User: The target is a fibronectin type III domain-containing protein from the Terrabacteria group.

Target sequence: MTCRTTSSKRLKKLYSKNRAKLQADSKTESSRKLLPEAPQNLSFTATTDSVTVDWTAVDGATSYKVYRGADKVFYKEVTDPTCVLTDIAPDTPLTVNVTAVNEAGESPMSEIVTHTTAE

Starting minibinder: SKRERLYRRYLKIYEIQMDIIYLIISSKSSFSEEIENAIEDFLSYDNFTLDELKKAHKQFIKIMELIAAAA

This is the structural model for those sequences.
């Protein structure tokens, strides 16, 4: 057995190294924050001028972001796992993407192609 | 999420426990080998996942028990 006298100076140096490691880890590595899962089970219902998209609530999500069209333009942020998209021409397809959001960030997009009904 | 909320709780606990450990380290010039090894283990995690932070919490409790037993 090796017996070594360890001064408070040695332990303070280890403390300082560990403190710096902790702070660097939180700044440069977002793996400690768990991003939400992408929304699943997207479905829709439609009228002649609107679509309602529903999905399974994502565990831990504080909100969801909804993106409209093939260009994926931000449309609305909602707290419930449903969103109504309006002002769509009749008999018209519309691509919709949804993400889940928590304090760590935003999930990958989940996509559904919707379609309004004919007049 | 429950997991993210638990992670944040343990991270906050670890930060507080580190501050307490610093005060302990500063209170004496030396410690028994058992106490020094326990403190070193508490300060030697390679990463700060939830599992490691839970282990650190148990290790902190062990350090406090060792100090109390030596009193």
């Amino acid at each position: 057995m090796t017996c070594r006298t360890t001064s408070s100076k040695r332990l303070k140096k280890l403390y300082s190294k560990n403190r710096a490691k902790l702070q660097a880890d939180s700044k440069t590595e977002s793996s400690r924050k768990l991003l939400p899962e992408a929304p699943q089970n997207l479905s829709f219902t439609a009228t002649t001028d609107s679509v309602t998209v529903d999905w399974t609530a994502v565990d831990g999500a504080t909100s969801y972001k909804v993106y409209r069209g093939a260009d994926k333009v931000f449309y609305k942020e909602v707290t419930d796992p449903t969103c109504v998209l309006t002002d769509i021409a009749p008999d018209t397809p519309l691509t919709v993407n949804v993400t889940a959001v928590n304090e760590a960030g935003e999930s990958p997009m989940s996509e559904i192609v919707t379609h309004t009904t004919a007049e | 999420s429950k997991r993210e909320r638990l992670y944040r709780r343990y991270l906050k606990i670890y930060e507080i426990q580190m501050d307490i450990i610093y005060l302990i380290i500063s209170s004496k010039s030396s410690f028994s080998e058992e106490i020094e090894n326990a403190i070193e283990d508490f300060l030697s995690y390679d990463n700060f996942t939830l599992d490691e932070l839970k282990k650190a919490h148990k290790q902190f409790i062990k350090i406090m028990e060792l100090i109390a037993a030596a009193a």

Reply: All structures and binding outcomes here are computed predictions, not measurements.

User: The starting binder is the reference. Claim: its Y14->R, S44->N mutant binds about equally well. True or false?

Reply: False; predicted binding is worse. Y14, in helix 1, hydrogen-bonds to target N18 and packs against target L22, while loop residue S44 only grazes the target. The mutant has no reliable pose. Losing the ring may matter, but neither replacement is tested alone.

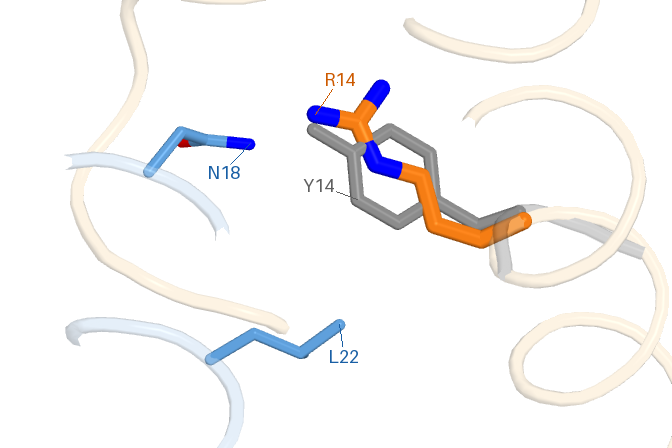
Y14->R on the reference pose near target N18 and L22, with old side chains gray, new ones orange and target residues blue. In every panel, a dashed line is a polar contact in that particular model; a bond that most other predictions lack is treated as absent in the text.

User: Does the binder with D19->N and E36->A retain, exceed or fall short of the reference's binding?

Reply: It is predicted to exceed it. In helix 1, N19 trades a salt bridge with target R19 for a hydrogen bond. In helix 2, E36 hardly meets the target, whereas A36 packs against target T6 and L11. Binder F31 also gains a backbone hydrogen bond with target T6, so the small alanine may allow a closer fit. This mutant becomes the reference.

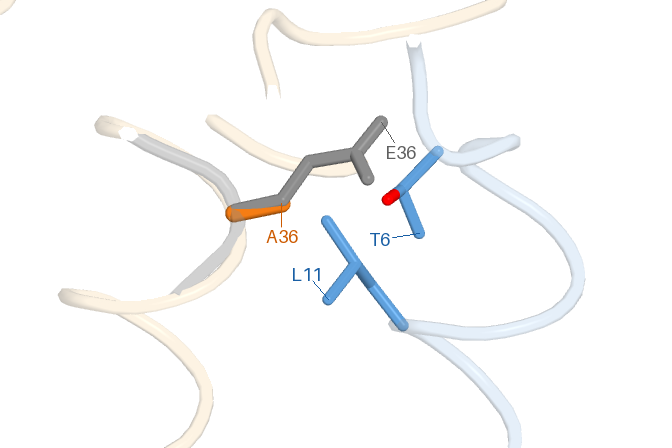
E36->A near target T6 and L11, with the old binder laid onto the new pose.

User: Would N19->W with D46->E disrupt binding?

Reply: No, predicted binding looks undisturbed. W19 gives up the hydrogen bond to target R19 and just brushes target Y15. In the loop, E46 loses the salt bridge D46 makes with target K21. Neither link seems essential here, and the reference stays.

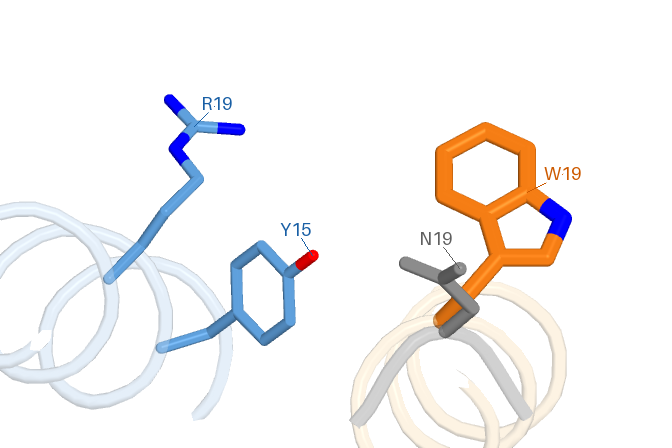
N19->W beside target Y15 and R19.

User: Could E40->Q with T49->Y weaken the interaction?

Reply: Unlikely; it is expected to stay similar. Q40 loses a salt bridge with target R10 but still packs against target L14. In the loop, Y49 keeps the contact with target A104 and adds target K33. With no net gain, neither is kept.

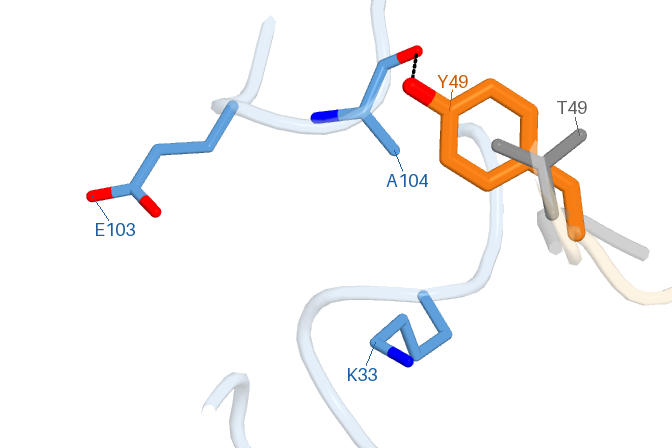
T49->Y near target K33, E103 and A104.

User: True or false: I25->Q with F48->Y would favor binding over the reference.

Reply: False; predicted binding is far worse. I25, in helix 1, nestles against target S8, L11 and K12, and loop residue F48 against target K21, L22 and D25. Both replacements add polarity to packing sites, which may explain why no convincing pose emerges.

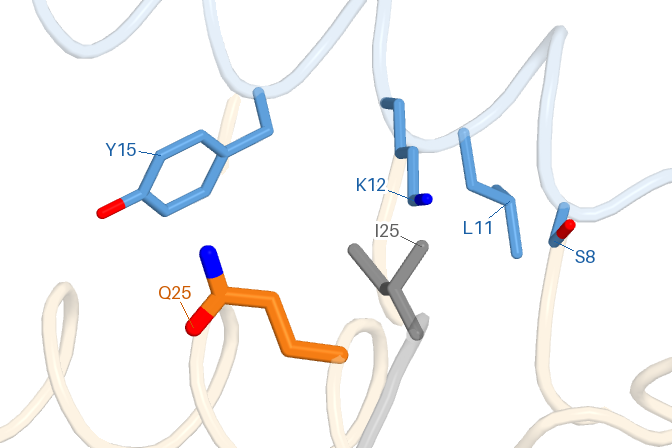
I25->Q on the reference pose near target S8, L11, K12 and Y15.

User: Claim: the I25->A, S29->P mutant and the reference bind about equally. True or false?

Reply: False; the mutant is modelled to bind worse. A25 makes a backbone hydrogen bond to target S8 but loses the isoleucine's packing. P29, in a loop, keeps only one of serine's two hydrogen bonds with target S8. Alanine is probably too small to cover this patch, though proline may share the blame.

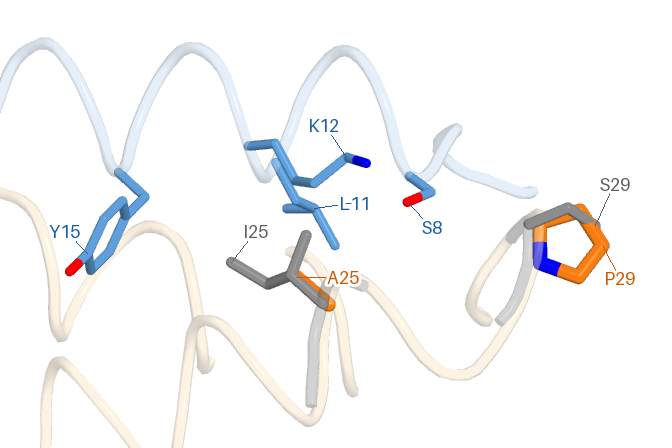
I25->A and S29->P beside target S8, L11, K12 and Y15.

User: Does L11->R with F48->I retain, exceed or fall short of the reference's binding?

Reply: It falls far short in the prediction, with no dependable pose. Binder L11, in helix 1, only skims target L22, while F48 packs there. An arginine might be unwelcome near that leucine and the nearby target lysines, but its effect cannot be separated from that of I48.

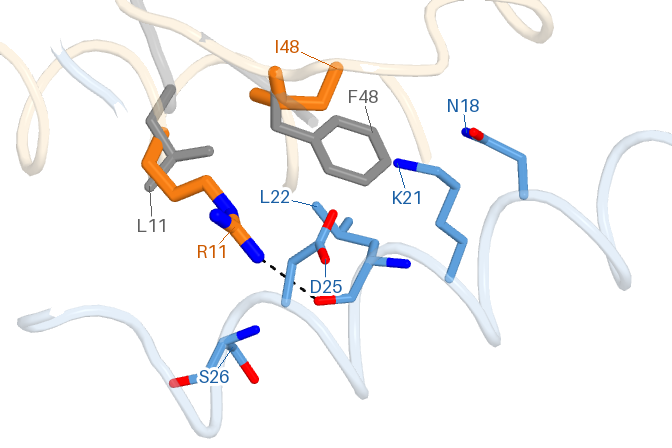
F48->I and L11->R near target N18, K21, L22, D25 and S26.

User: Would S30->G with T49->S disrupt binding?

Reply: Yes, predicted binding is weaker. Position 30, in the binder's strand, lies lightly along target T6 to S8 either way. S49 loses threonine's contact with target A104, and binder R3 loses a salt bridge with target E37. Glycine may also loosen the strand.

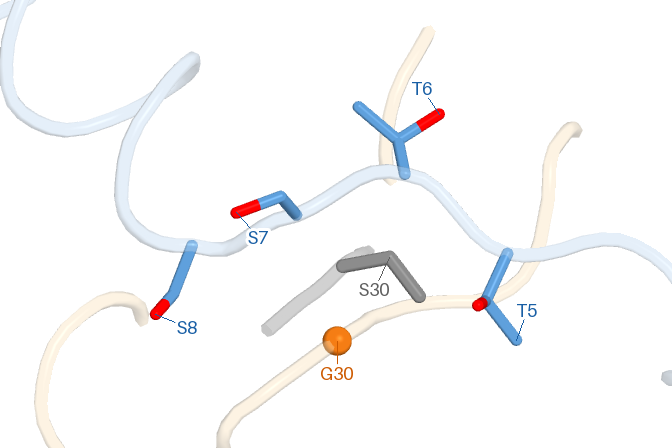
S30->G alongside target T5, T6, S7 and S8.

User: Could I25->Y with S29->V weaken the interaction?

Reply: Yes, it likely weakens it greatly, and the model cannot place the binder with confidence. Tyrosine may be too bulky for the spot I25 fills against target S8, L11 and K12. Valine could also disturb the loop where S29 bonds to target S8.

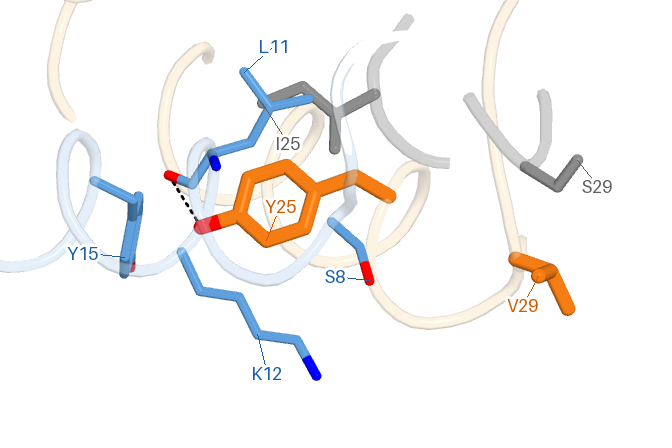
I25->Y and S29->V near target S8, L11, K12 and Y15.

User: True or false: S29->T with S30->Y would favor binding.

Reply: False; computed binding is essentially unaffected. T29, a small hydroxyl-bearing residue like serine, preserves both hydrogen bonds with target S8. Y30 turns a glancing contact into packing against target T5 and S7, without evident benefit. The reference is unchanged.

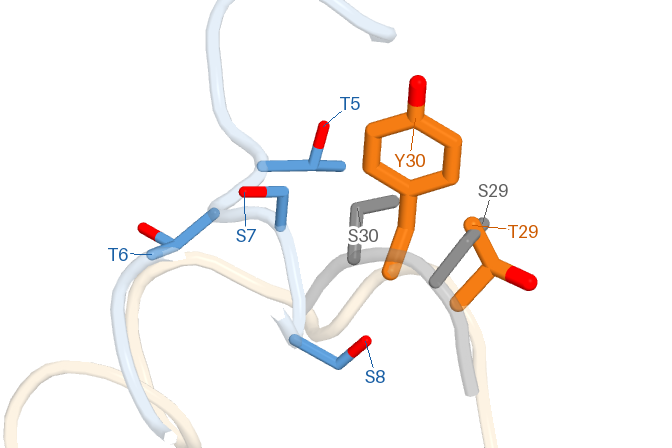
S29->T and S30->Y alongside target T5 to S8.

User: Claim: the I25->K, S26->A mutant binds about as well as the reference. True or false?

Reply: False; it is predicted to bind far worse and has no trustworthy pose. S26, in helix 1, scarcely reaches target K12. The likelier cause is K25, which would put a positive charge beside that lysine and the nonpolar target L11.

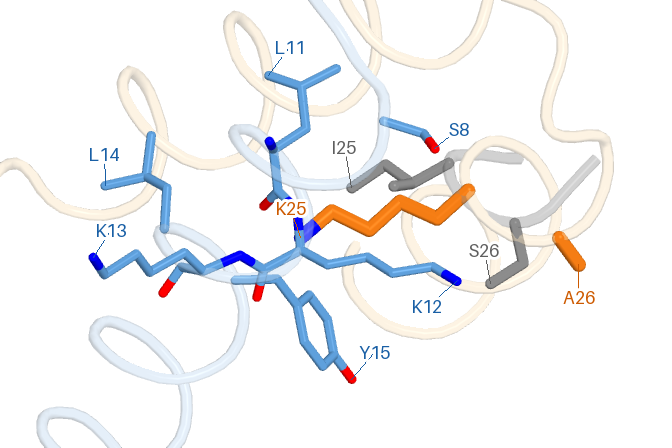
I25->K and S26->A on the reference pose near target S8 and L11 to Y15.

User: Does I25->Y with F31->K retain, exceed or fall short of the reference's binding?

Reply: It is predicted to fall far short, with no settled pose. F31, in the strand, pairs its backbone with target T6 and packs against target S8 and L11, which I25 also covers. Changing both probably breaks up a shared hydrophobic cluster.

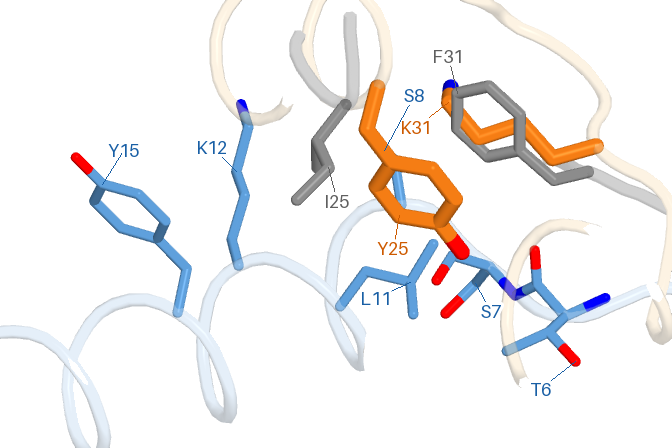
I25->Y and F31->K on the reference pose near target T6 to S8, L11, K12 and Y15.

User: Would Y7->W with E40->W disrupt binding?

Reply: Yes, modelled binding suffers. Y7, in helix 1, packs against target S30, K33 and L34, but W7 keeps only K33. W40 still meets target L14 but loses the salt bridge, which Q40 also lacks without evident cost. Bulk is a likelier problem, since binder E33 and A36 also lose contacts, with target R4 and T6.

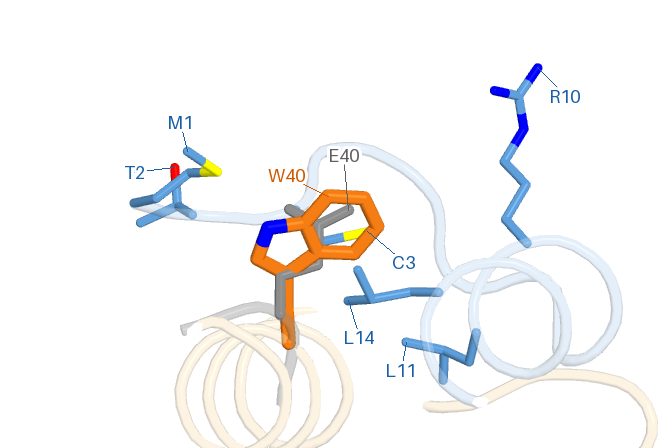
E40->W near target C3, R10, L11 and L14.

User: Could Y22->K with F48->E weaken the interaction?

Reply: Yes, a large loss is expected, and no credible pose remains. Binder Y22, in helix 1, rests against target Y15, and F48 against target K21, L22 and D25. Charged side chains probably suit these packing sites poorly, though either replacement could dominate.

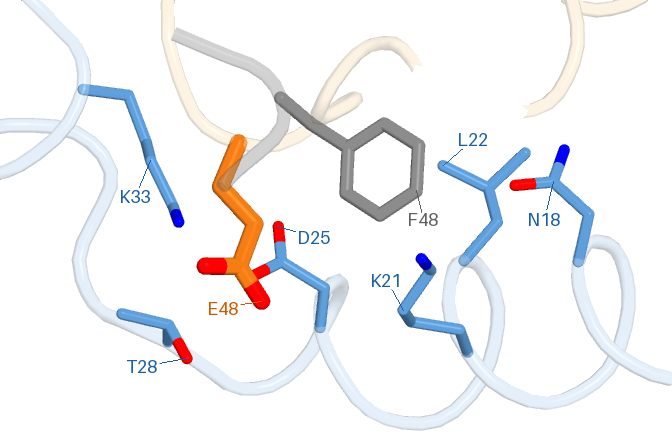
F48->E on the reference pose near target K21, L22 and D25.

User: True or false: E15->Y with F48->V would favor binding.

Reply: True, by a large predicted margin. E15, in helix 1, hardly touches target R19 and L22, whereas binder Y15 packs against target L22, S30, K33 and L34. V48 only grazes target L22, so a ring at 48 is dispensable here. Binder N19 now hydrogen-bonds to the backbone of target K33 and L35, while binder R3 loses its contacts. The tyrosine plausibly drives the gain, though it is not isolated. This mutant becomes the reference.

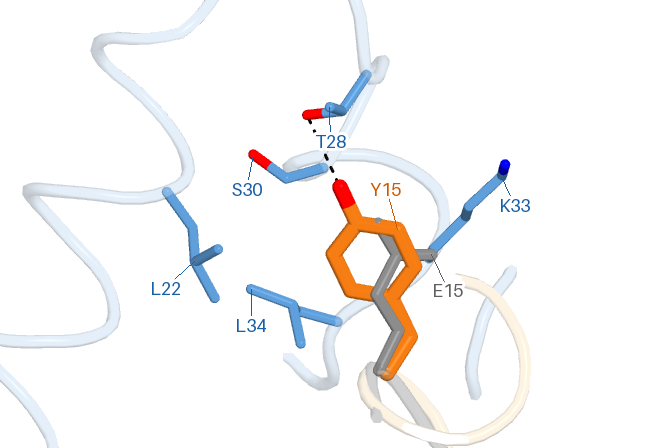
E15->Y near target L22, S30, K33 and L34, with the old binder laid onto the new pose.

User: Claim: the L11->S, N19->E mutant and this reference bind about equally. True or false?

Reply: False; predicted binding is far worse, and the pose is uncertain. Unlike asparagine, glutamate cannot donate side-chain hydrogen bonds, so it may not sustain the links to the backbone of target K33 and L35. Binder L11 has no stable target contact but might support the fold.

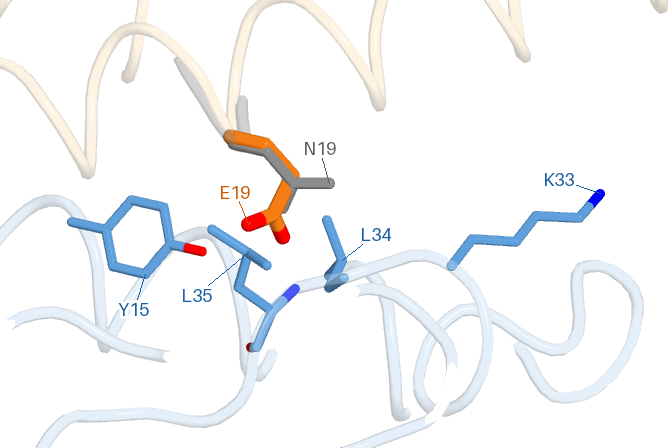
N19->E on the reference pose near target Y15, K33, L34 and L35.

User: Does S30->G with D46->N retain, exceed or fall short of the reference's binding?

Reply: It falls far short in the model, with no reliable pose. Binder S30 lightly touches target T5 to S8, and D46 forms a salt bridge with target K21. The earlier E46 mutant loses that bridge harmlessly, while both G30 mutants fare poorly, which tentatively points to an overly flexible strand.

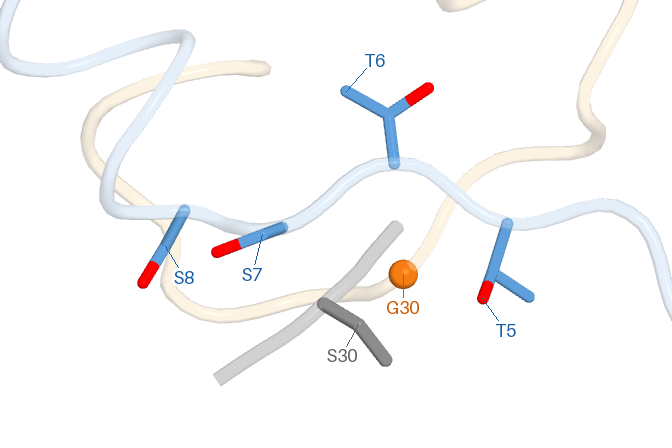
S30->G on the reference pose alongside target T5 to S8.

User: Would R3->A with E33->Q disrupt binding?

Reply: No, it enhances predicted binding. Neither R3 nor A3, in helix 1, holds a lasting target contact. Q33, in helix 2, keeps the backbone hydrogen bond with target R4 but loses the packing against it. The contacts do not explain the gain. This mutant becomes the reference.

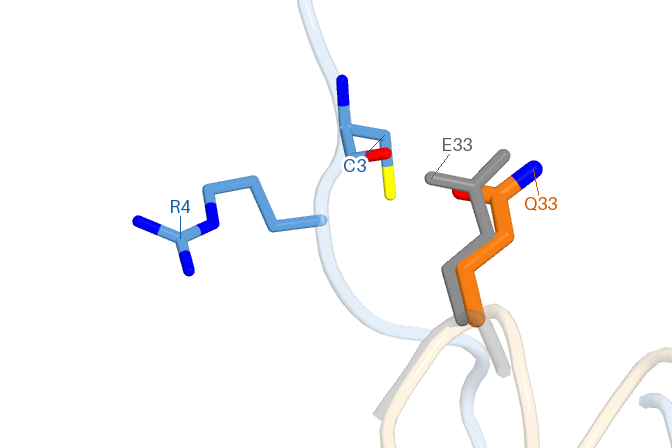
E33->Q beside target C3 and R4.

User: Could Y14->H with I25->Q weaken the interaction?

Reply: Yes, it is expected to weaken it greatly, leaving no convincing pose. Histidine may not reproduce the reach of Y14 to target N18 and L22, and glutamine again brings a polar group to the patch around target L11.

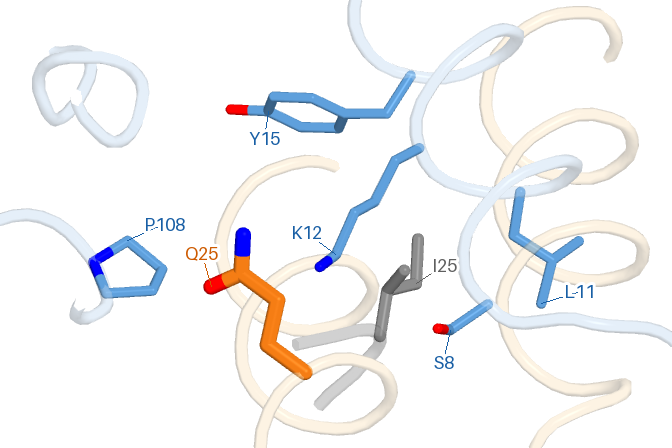
I25->Q on the reference pose near target S8, L11, K12, Y15 and P108.

User: Which design is best overall?

Reply: The current reference, carrying R3->A, E15->Y, D19->N, E33->Q, E36->A and F48->V. It has a confidently modelled interface and is predicted to bind far better than the start.

Final sequence: SKAERLYRRYLKIYYIQMNIIYLIISSKSSFSQEIANAIEDFLSYDNVTLDELKKAHKQFIKIMELIAAAA

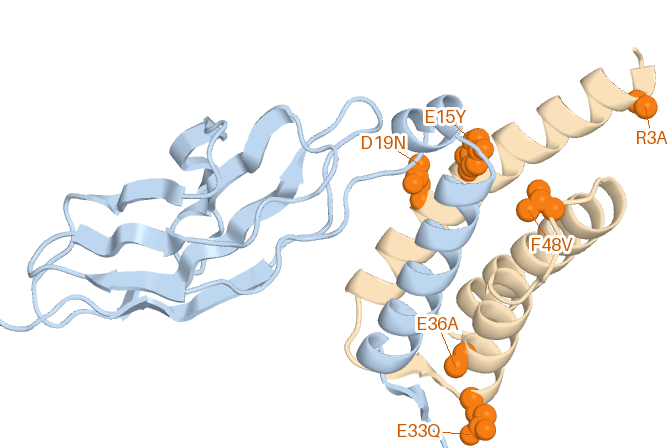
The whole final complex, with the target pale blue, the binder pale orange and side chains that differ from the start as orange spheres.

User: What does this target want from a binder?

Reply: The predictions favor nonpolar cover for target L11, L14 and Y15, supplied by binder M18, Y22, I25, F31, a small A36, I39 and L43. Isoleucine looks best at 25, since every mutant with a smaller, polar, charged or aromatic residue there fares worse.

They also favor tyrosines at binder 14 and 15 around target L22, and asparagine at 19 to bond with the backbone of target K33 and L35. Binder positions 29, 31 and 33 pair with the backbone of target S8, T6 and R4, with serine or threonine suiting 29. Salt bridges from binder 40 and 46 seem optional.

The predictions argue against charges at binder 22, 25 and 31, glutamate at 19, glycine at 30, and tryptophans at 7 and 40 together. Because replacements come in pairs, each single-position preference remains an inference.